# Side-chain swaps in a minibinder against FepC

The target is the ferric enterobactin transport ATP-binding protein FepC, from Paenibacillus sp. UNCCL117: MALAQQTDILLLDEPTTYLDISYQIEILDLLTDLNRRRGTTIVMVLHDINLSARYADYIFALRKGKLIAQGSPDQVITSELIDTVFGLDCQVIKDPVSHSPFIIPKGRHYVNA

Our starting point is this 77-residue minibinder: GNAFIIVIMLGDIDGGVRYPLPAEEVDEDDPDDRRYYLVIMTYNKDTGETSFELVSADDDPEEFEEVYEEYLEWISQ

Modelled complex:
Amino acid sequence: MALAQQTDILLLDEPTTYLDISYQIEILDLLTDLNRRRGTTIVMVLHDINLSARYADYIFALRKGKLIAQGSPDQVITSELIDTVFGLDCQVIKDPVSHSPFIIPKGRHYVNA
Amino acid sequence: GNAFIIVIMLGDIDGGVRYPLPAEEVDEDDPDDRRYYLVIMTYNKDTGETSFELVSADDDPEEFEEVYEEYLEWISQ
């Protein structure tokens, strides 16, 4: 049995659902402040791929209850995996602000160069 | 739909840490069809790395119950 130190853990279920984008960013920034300044580990469920990629150290991607992939955002957020997990044709770029992977859905109705 | 992402912002941990996740609806046409998961995070002092495992109640109910009971005991301290 390992000697355990007390660990701050915060568990959140879709904490950004039903919020406009400014509040979503504010909440995720506050959680980042807790993580960086207090060492709090945060485990949460998100459905937004780009927010997940921006804020996560590690992710699990699931479809229909099954684990499809896990790893850092760079390892998981690829066009192939997003197509497998979400059924979404997309392009992945590097977010110019956060430097994390950022997906651009292609959809059926897009303007392309 | 039926896809979701579990996000971890990793803080300070020592040894093995086990946490239940909120239930997740896996069938948007049946809101009572939920699945339960536990995340196991283990810090390796020798390498300085953290490893991650996901335990599904549906896929391995005996392991899930065992890990969940360890979690309950841990938080009661």

At the site, the binder's first strand lies between two target strands, hydrogen bonding through its backbone to the Ile42–Leu46 stretch on one side and Asp57–Leu62 on the other. Its odd-numbered side chains point toward target helices, while the even-numbered ones meet residues such as Tyr58, Phe60 and Leu62. Every structure and outcome we will see is computed, not measured in a laboratory.

## M9E/D12E/V26L

With M9E/D12E/V26L, computed binding goes down sharply. The variant cannot be placed reliably on the target. Binder Met9 had lain against target Leu31, Ile42, Met44 and Tyr55, where a charged glutamate may be unwelcome, though any of the swaps could contribute. The starting design remains the running best.

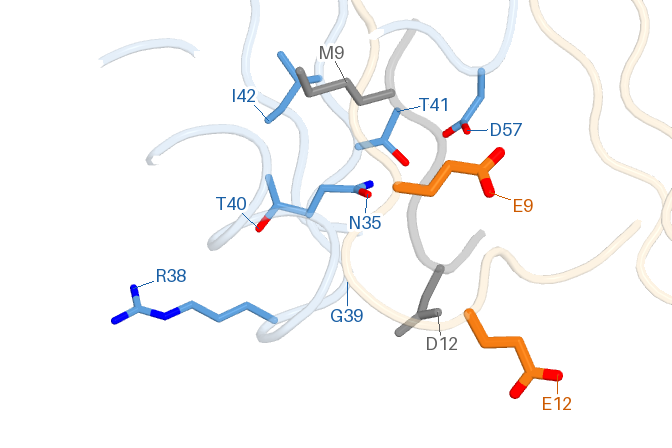
M9E and D12E laid onto the earlier pose near target Asn35, Gly39 and Asp57, with old side chains gray, new ones orange and target residues blue. Here and below, any dashes link polar atoms that lie close in one sampled model; the text counts only contacts that most of the models share.

## N2Y/I8V/F52L

N2Y/I8V/F52L is expected to be a much weaker binder. The binder's Val8 keeps its backbone bonds, but Leu52 trades target Tyr58 for Phe60, and Tyr2 no longer rests against target Lys64. Binder Asp59 also loses its salt bridge to target Lys66. The smaller side chains at 8 and 52 may fit this aromatic surface less well.

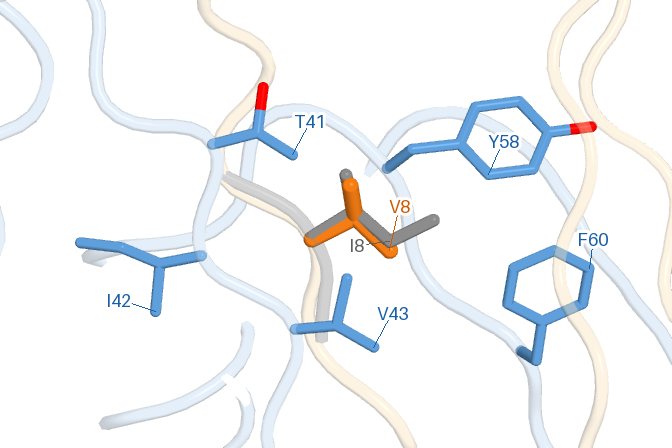
I8V beside target Val43, Tyr58 and Phe60.

## M41H/F52I

The pair M41H/F52I is expected to hurt a great deal. Binder position 41 moves from target Thr41 to Val43, and position 52 leaves Tyr58 for Phe60 and Leu67. Again, replacing binder Phe52 gives up its Tyr58 contact, although the polar histidine could also be responsible.

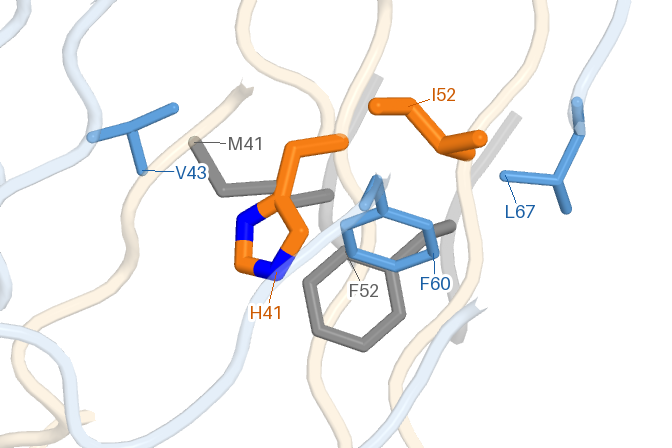
F52I and M41H near target Val43, Phe60 and Leu67, with the old binder laid onto the new pose.

## I8H/R35Q/Y37L

Computed binding drops steeply for I8H/R35Q/Y37L, and no dependable complex emerges. Binder Ile8 had covered target Tyr58 and Phe60, while Arg35 and Tyr37 met target Gly65. Leucine cannot make the tyrosine's hydrogen bond to that glycine, and histidine puts polar atoms on a greasy surface. Either might matter.

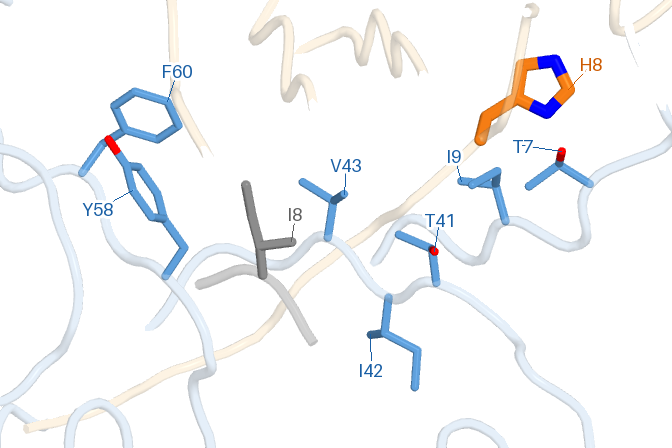
I8H laid onto the earlier pose, near target Val43, Tyr58 and Phe60.

## I8V/P22A

I8V/P22A is expected to be a weaker binder. One carbon shorter than isoleucine, the binder's Val8 touches target Val43 and Tyr58 but loses Phe60. Binder Ala22 only grazes target Leu11, where proline had no lasting contact. Poorer filling at position 8 is a plausible cause.

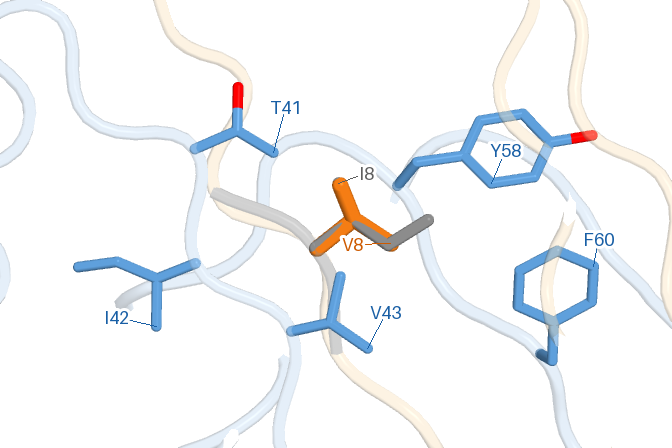
I8V with target Val43, Tyr58 and Phe60.

## I5Q/L10P

With I5Q/L10P, computed binding goes up. Binder Gln5 gives up target Phe86 but stays against Ile49, Ser52 and Ile59, and adds a hydrogen bond to Ser52. Binder Pro10, lacking a backbone NH, loses the bond to target Asp57 while keeping the one to Asn35.

Glutamine may suit a pocket that contains a hydroxyl, and proline may stiffen the loop, but we cannot divide the credit. Both swaps go into the running best.

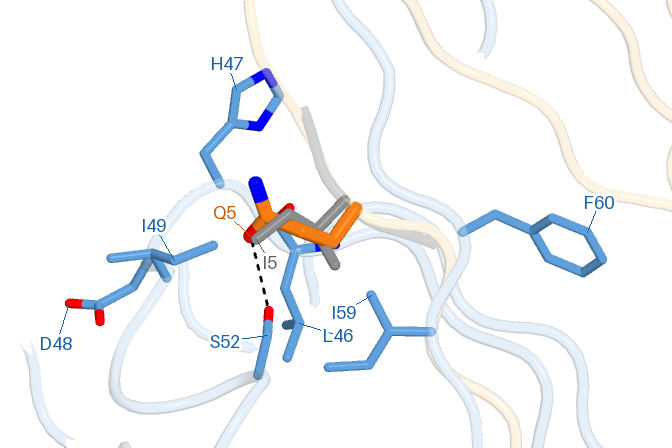
I5Q among target Ile49, Ser52 and Ile59.

## I8L/F52D

I8L/F52D is expected to hurt badly. Binder Leu8 keeps the isoleucine's partners, but Asp52 makes no steady contact where phenylalanine had met target Tyr58 and Phe60. The binder settles differently, and its Leu21 leaves target Ile9 and Val43. A short, charged side chain seems a poor substitute for the ring.

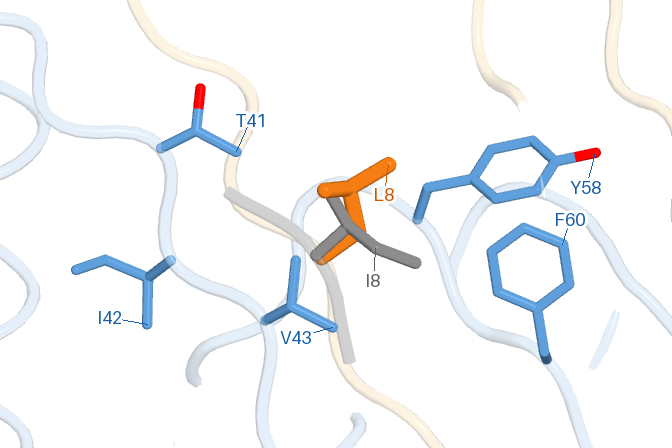
I8L next to target Tyr58 and Phe60.

## A3S/M9R/I13L

A3S/M9R/I13L is expected to be a stronger binder. Binder Ser3 adds a hydrogen bond to target Arg63 and still touches Phe86. Binder Arg9 gives up methionine's packing against target Thr32 and Ile42, but forms a salt bridge with Asp57 and hydrogen bonds to Asn35 and the backbone of Tyr55. Position 13 stays peripheral.

The new polar bonds probably outweigh having the positive target Arg36 nearby, though no swap is tested alone. This variant becomes the running best.

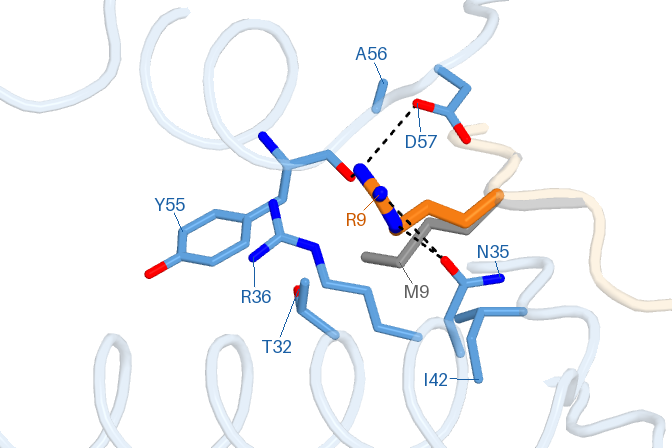
M9R with target Asn35, Arg36, Tyr55 and Asp57.

## F4Y/L21V

For F4Y/L21V, computed binding goes down. Binder Tyr4 meets target Val45, His47 and Leu62 just as phenylalanine did, and binder Val21 still reaches target Ile9 and Leu11. The contacts leave this result unexplained.

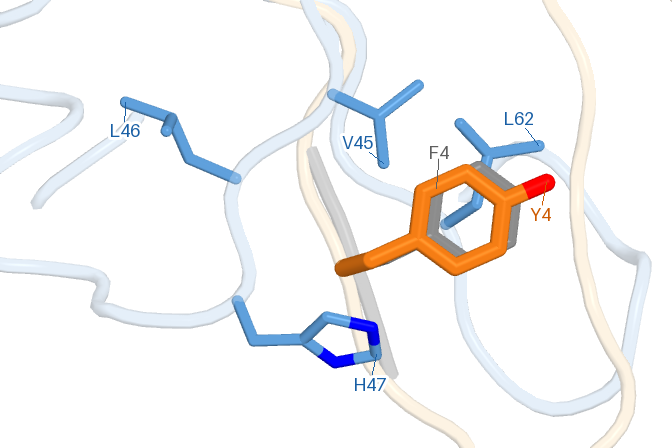
F4Y between target Val45, His47 and Leu62.

## F4Y/D12R/W74Y

F4Y/D12R/W74Y is expected to be a far weaker binder. All the swapped positions keep their partners, with binder Arg12 at target Gly39 and binder Tyr74 at target Ile9. Binder Leu21 slips off target Leu11, but that seems too little to account for the drop.

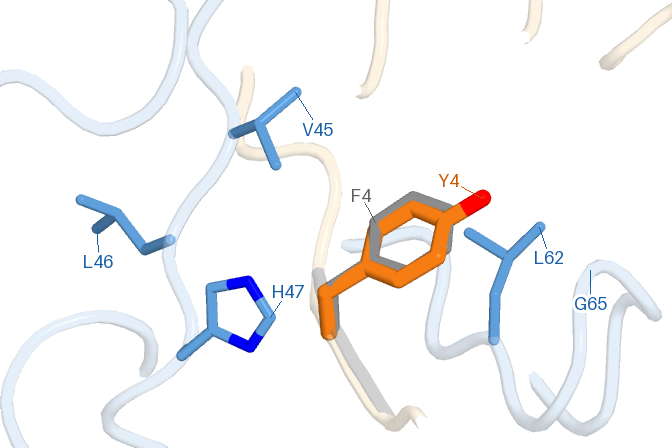
F4Y near target Val45, His47 and Leu62.

## Q5L/R9E

Computed binding falls a long way with Q5L/R9E, leaving no trustworthy arrangement of the two chains. Leucine cannot make binder Gln5's hydrogen bond to target Ser52, and glutamate would face target Asp57 with a like charge. Repulsion would fit the earlier variant carrying Glu9 too, though neither isolates it.

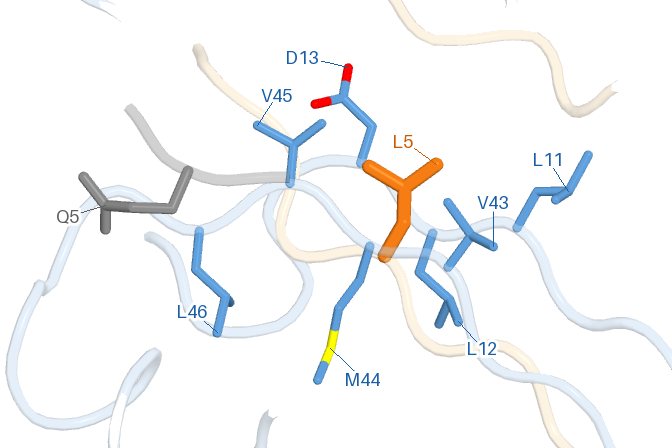
Q5L laid onto the earlier pose, with target Met44, Val45 and Leu46.

## S3Q/L21M

S3Q/L21M is expected to hurt considerably. Binder Gln3 still touches target Phe86 but lacks serine's hydrogen bond to Arg63. Binder Met21 keeps target Ile9 and loses Leu11, and the whole binder moves. These longer, flexible side chains may fit their places less snugly.

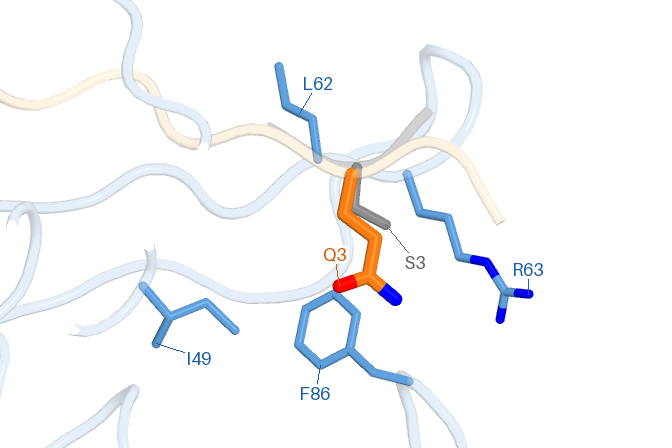
S3Q near target Arg63 and Phe86.

## I6Y/G11Y

With I6Y/G11Y, computed binding goes down heavily, and the binder's position becomes uncertain. Its Ile6 had sat against target Phe60 and Leu62, and its Gly11 had made a backbone bond to target Thr41. A large ring may crowd either spot, and the loop may need glycine's flexibility.

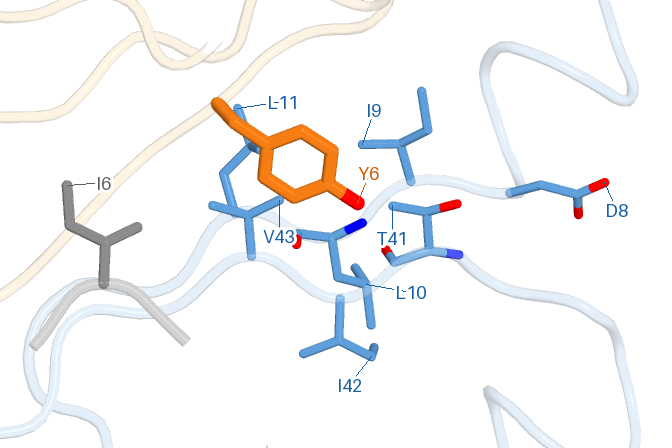
I6Y laid onto the earlier pose, with target Ile9, Leu11 and Val43.

## F4Y/D12T

We expect F4Y/D12T to be a much weaker binder. Binder Tyr4 again keeps its neighbours. Binder Thr12 holds the backbone bond to target Gly39 but no longer nestles against it, and binder Tyr37 loses its hydrogen bond to target Gly65. These losses may contribute.

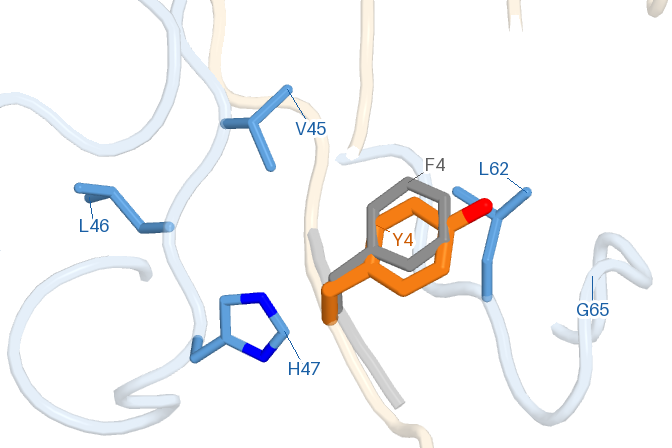
F4Y with target Val45, His47, Leu62 and Gly65.

## V7Y/D12N/P22V

V7Y/D12N/P22V is expected to hurt severely. No convincing bound structure appears. Binder Val7 had been enclosed by target Met44, Leu46, Ser52 and Ala56, a space that tyrosine probably overfills. The other swaps alter binder residues touching target Gly39 and Leu11, so they may share the blame.

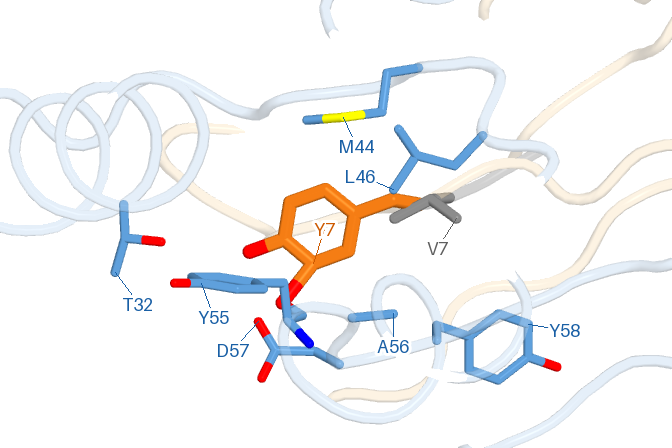
V7Y among target Met44, Leu46 and Ala56.

## F4Y/R35L/N44D

Computed binding goes down markedly for F4Y/R35L/N44D. Binder Leu35 only brushes target Gly65, where arginine had lain against it, and binder Leu21 loses target Leu11. Position 44 stays off the interface. Tyr4 keeps its contacts, yet every variant carrying it does worse, so its extra hydroxyl may be costly to bury. It is never tested alone.

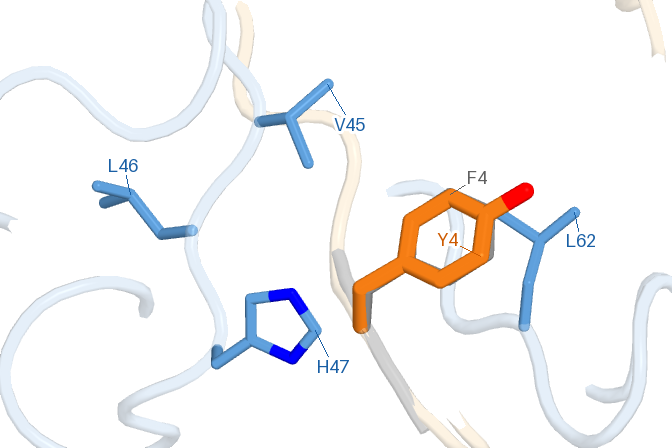
F4Y beside target Val45, His47 and Leu62.

## What this target wants from a binder

The overall best carries A3S/I5Q/M9R/L10P/I13L. It is expected to be a much stronger binder than the start, and its interface is modelled with confidence.

Its sequence is: GNSFQIVIRPGDLDGGVRYPLPAEEVDEDDPDDRRYYLVIMTYNKDTGETSFELVSADDDPEEFEEVYEEYLEWISQ

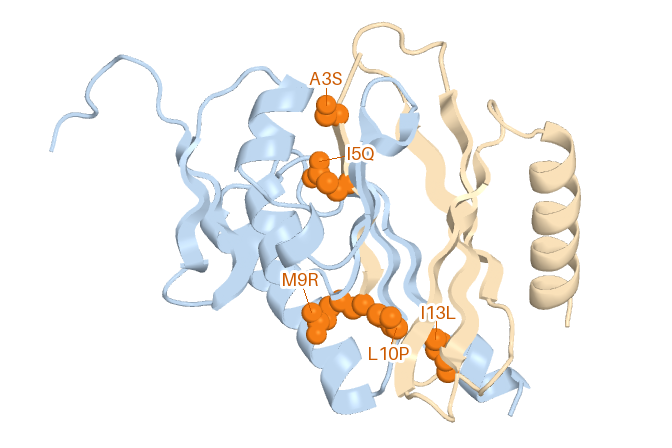
The final complex, with the target pale blue, the binder pale orange and the side chains that differ from the start as orange spheres.

The predictions favor a binder strand that pairs with both flanking target strands. Along it, they favor polar side chains where a partner is available: binder Ser3 for target Arg63, Gln5 for Ser52, and Arg9 for Asp57 and Asn35. Between these, a small hydrophobic Val7 fits beside target Met44 and Leu46.

On the strand's other face, they favor nonpolar Phe4, Ile6 and Ile8, with binder Phe52 helping to cover target Tyr58 and Phe60. At the edges, the preferred design keeps its Pro10–Gly11–Asp12 loop, Leu21 against target Ile9 and Leu11, and Arg35 and Tyr37 at target Gly65.

They argue against glutamate at binder position 9, tyrosine at 4, 6, 7 or 11, and replacing Ile8 or Phe52. Because every variant combines swaps, these preferences for individual positions remain inferences.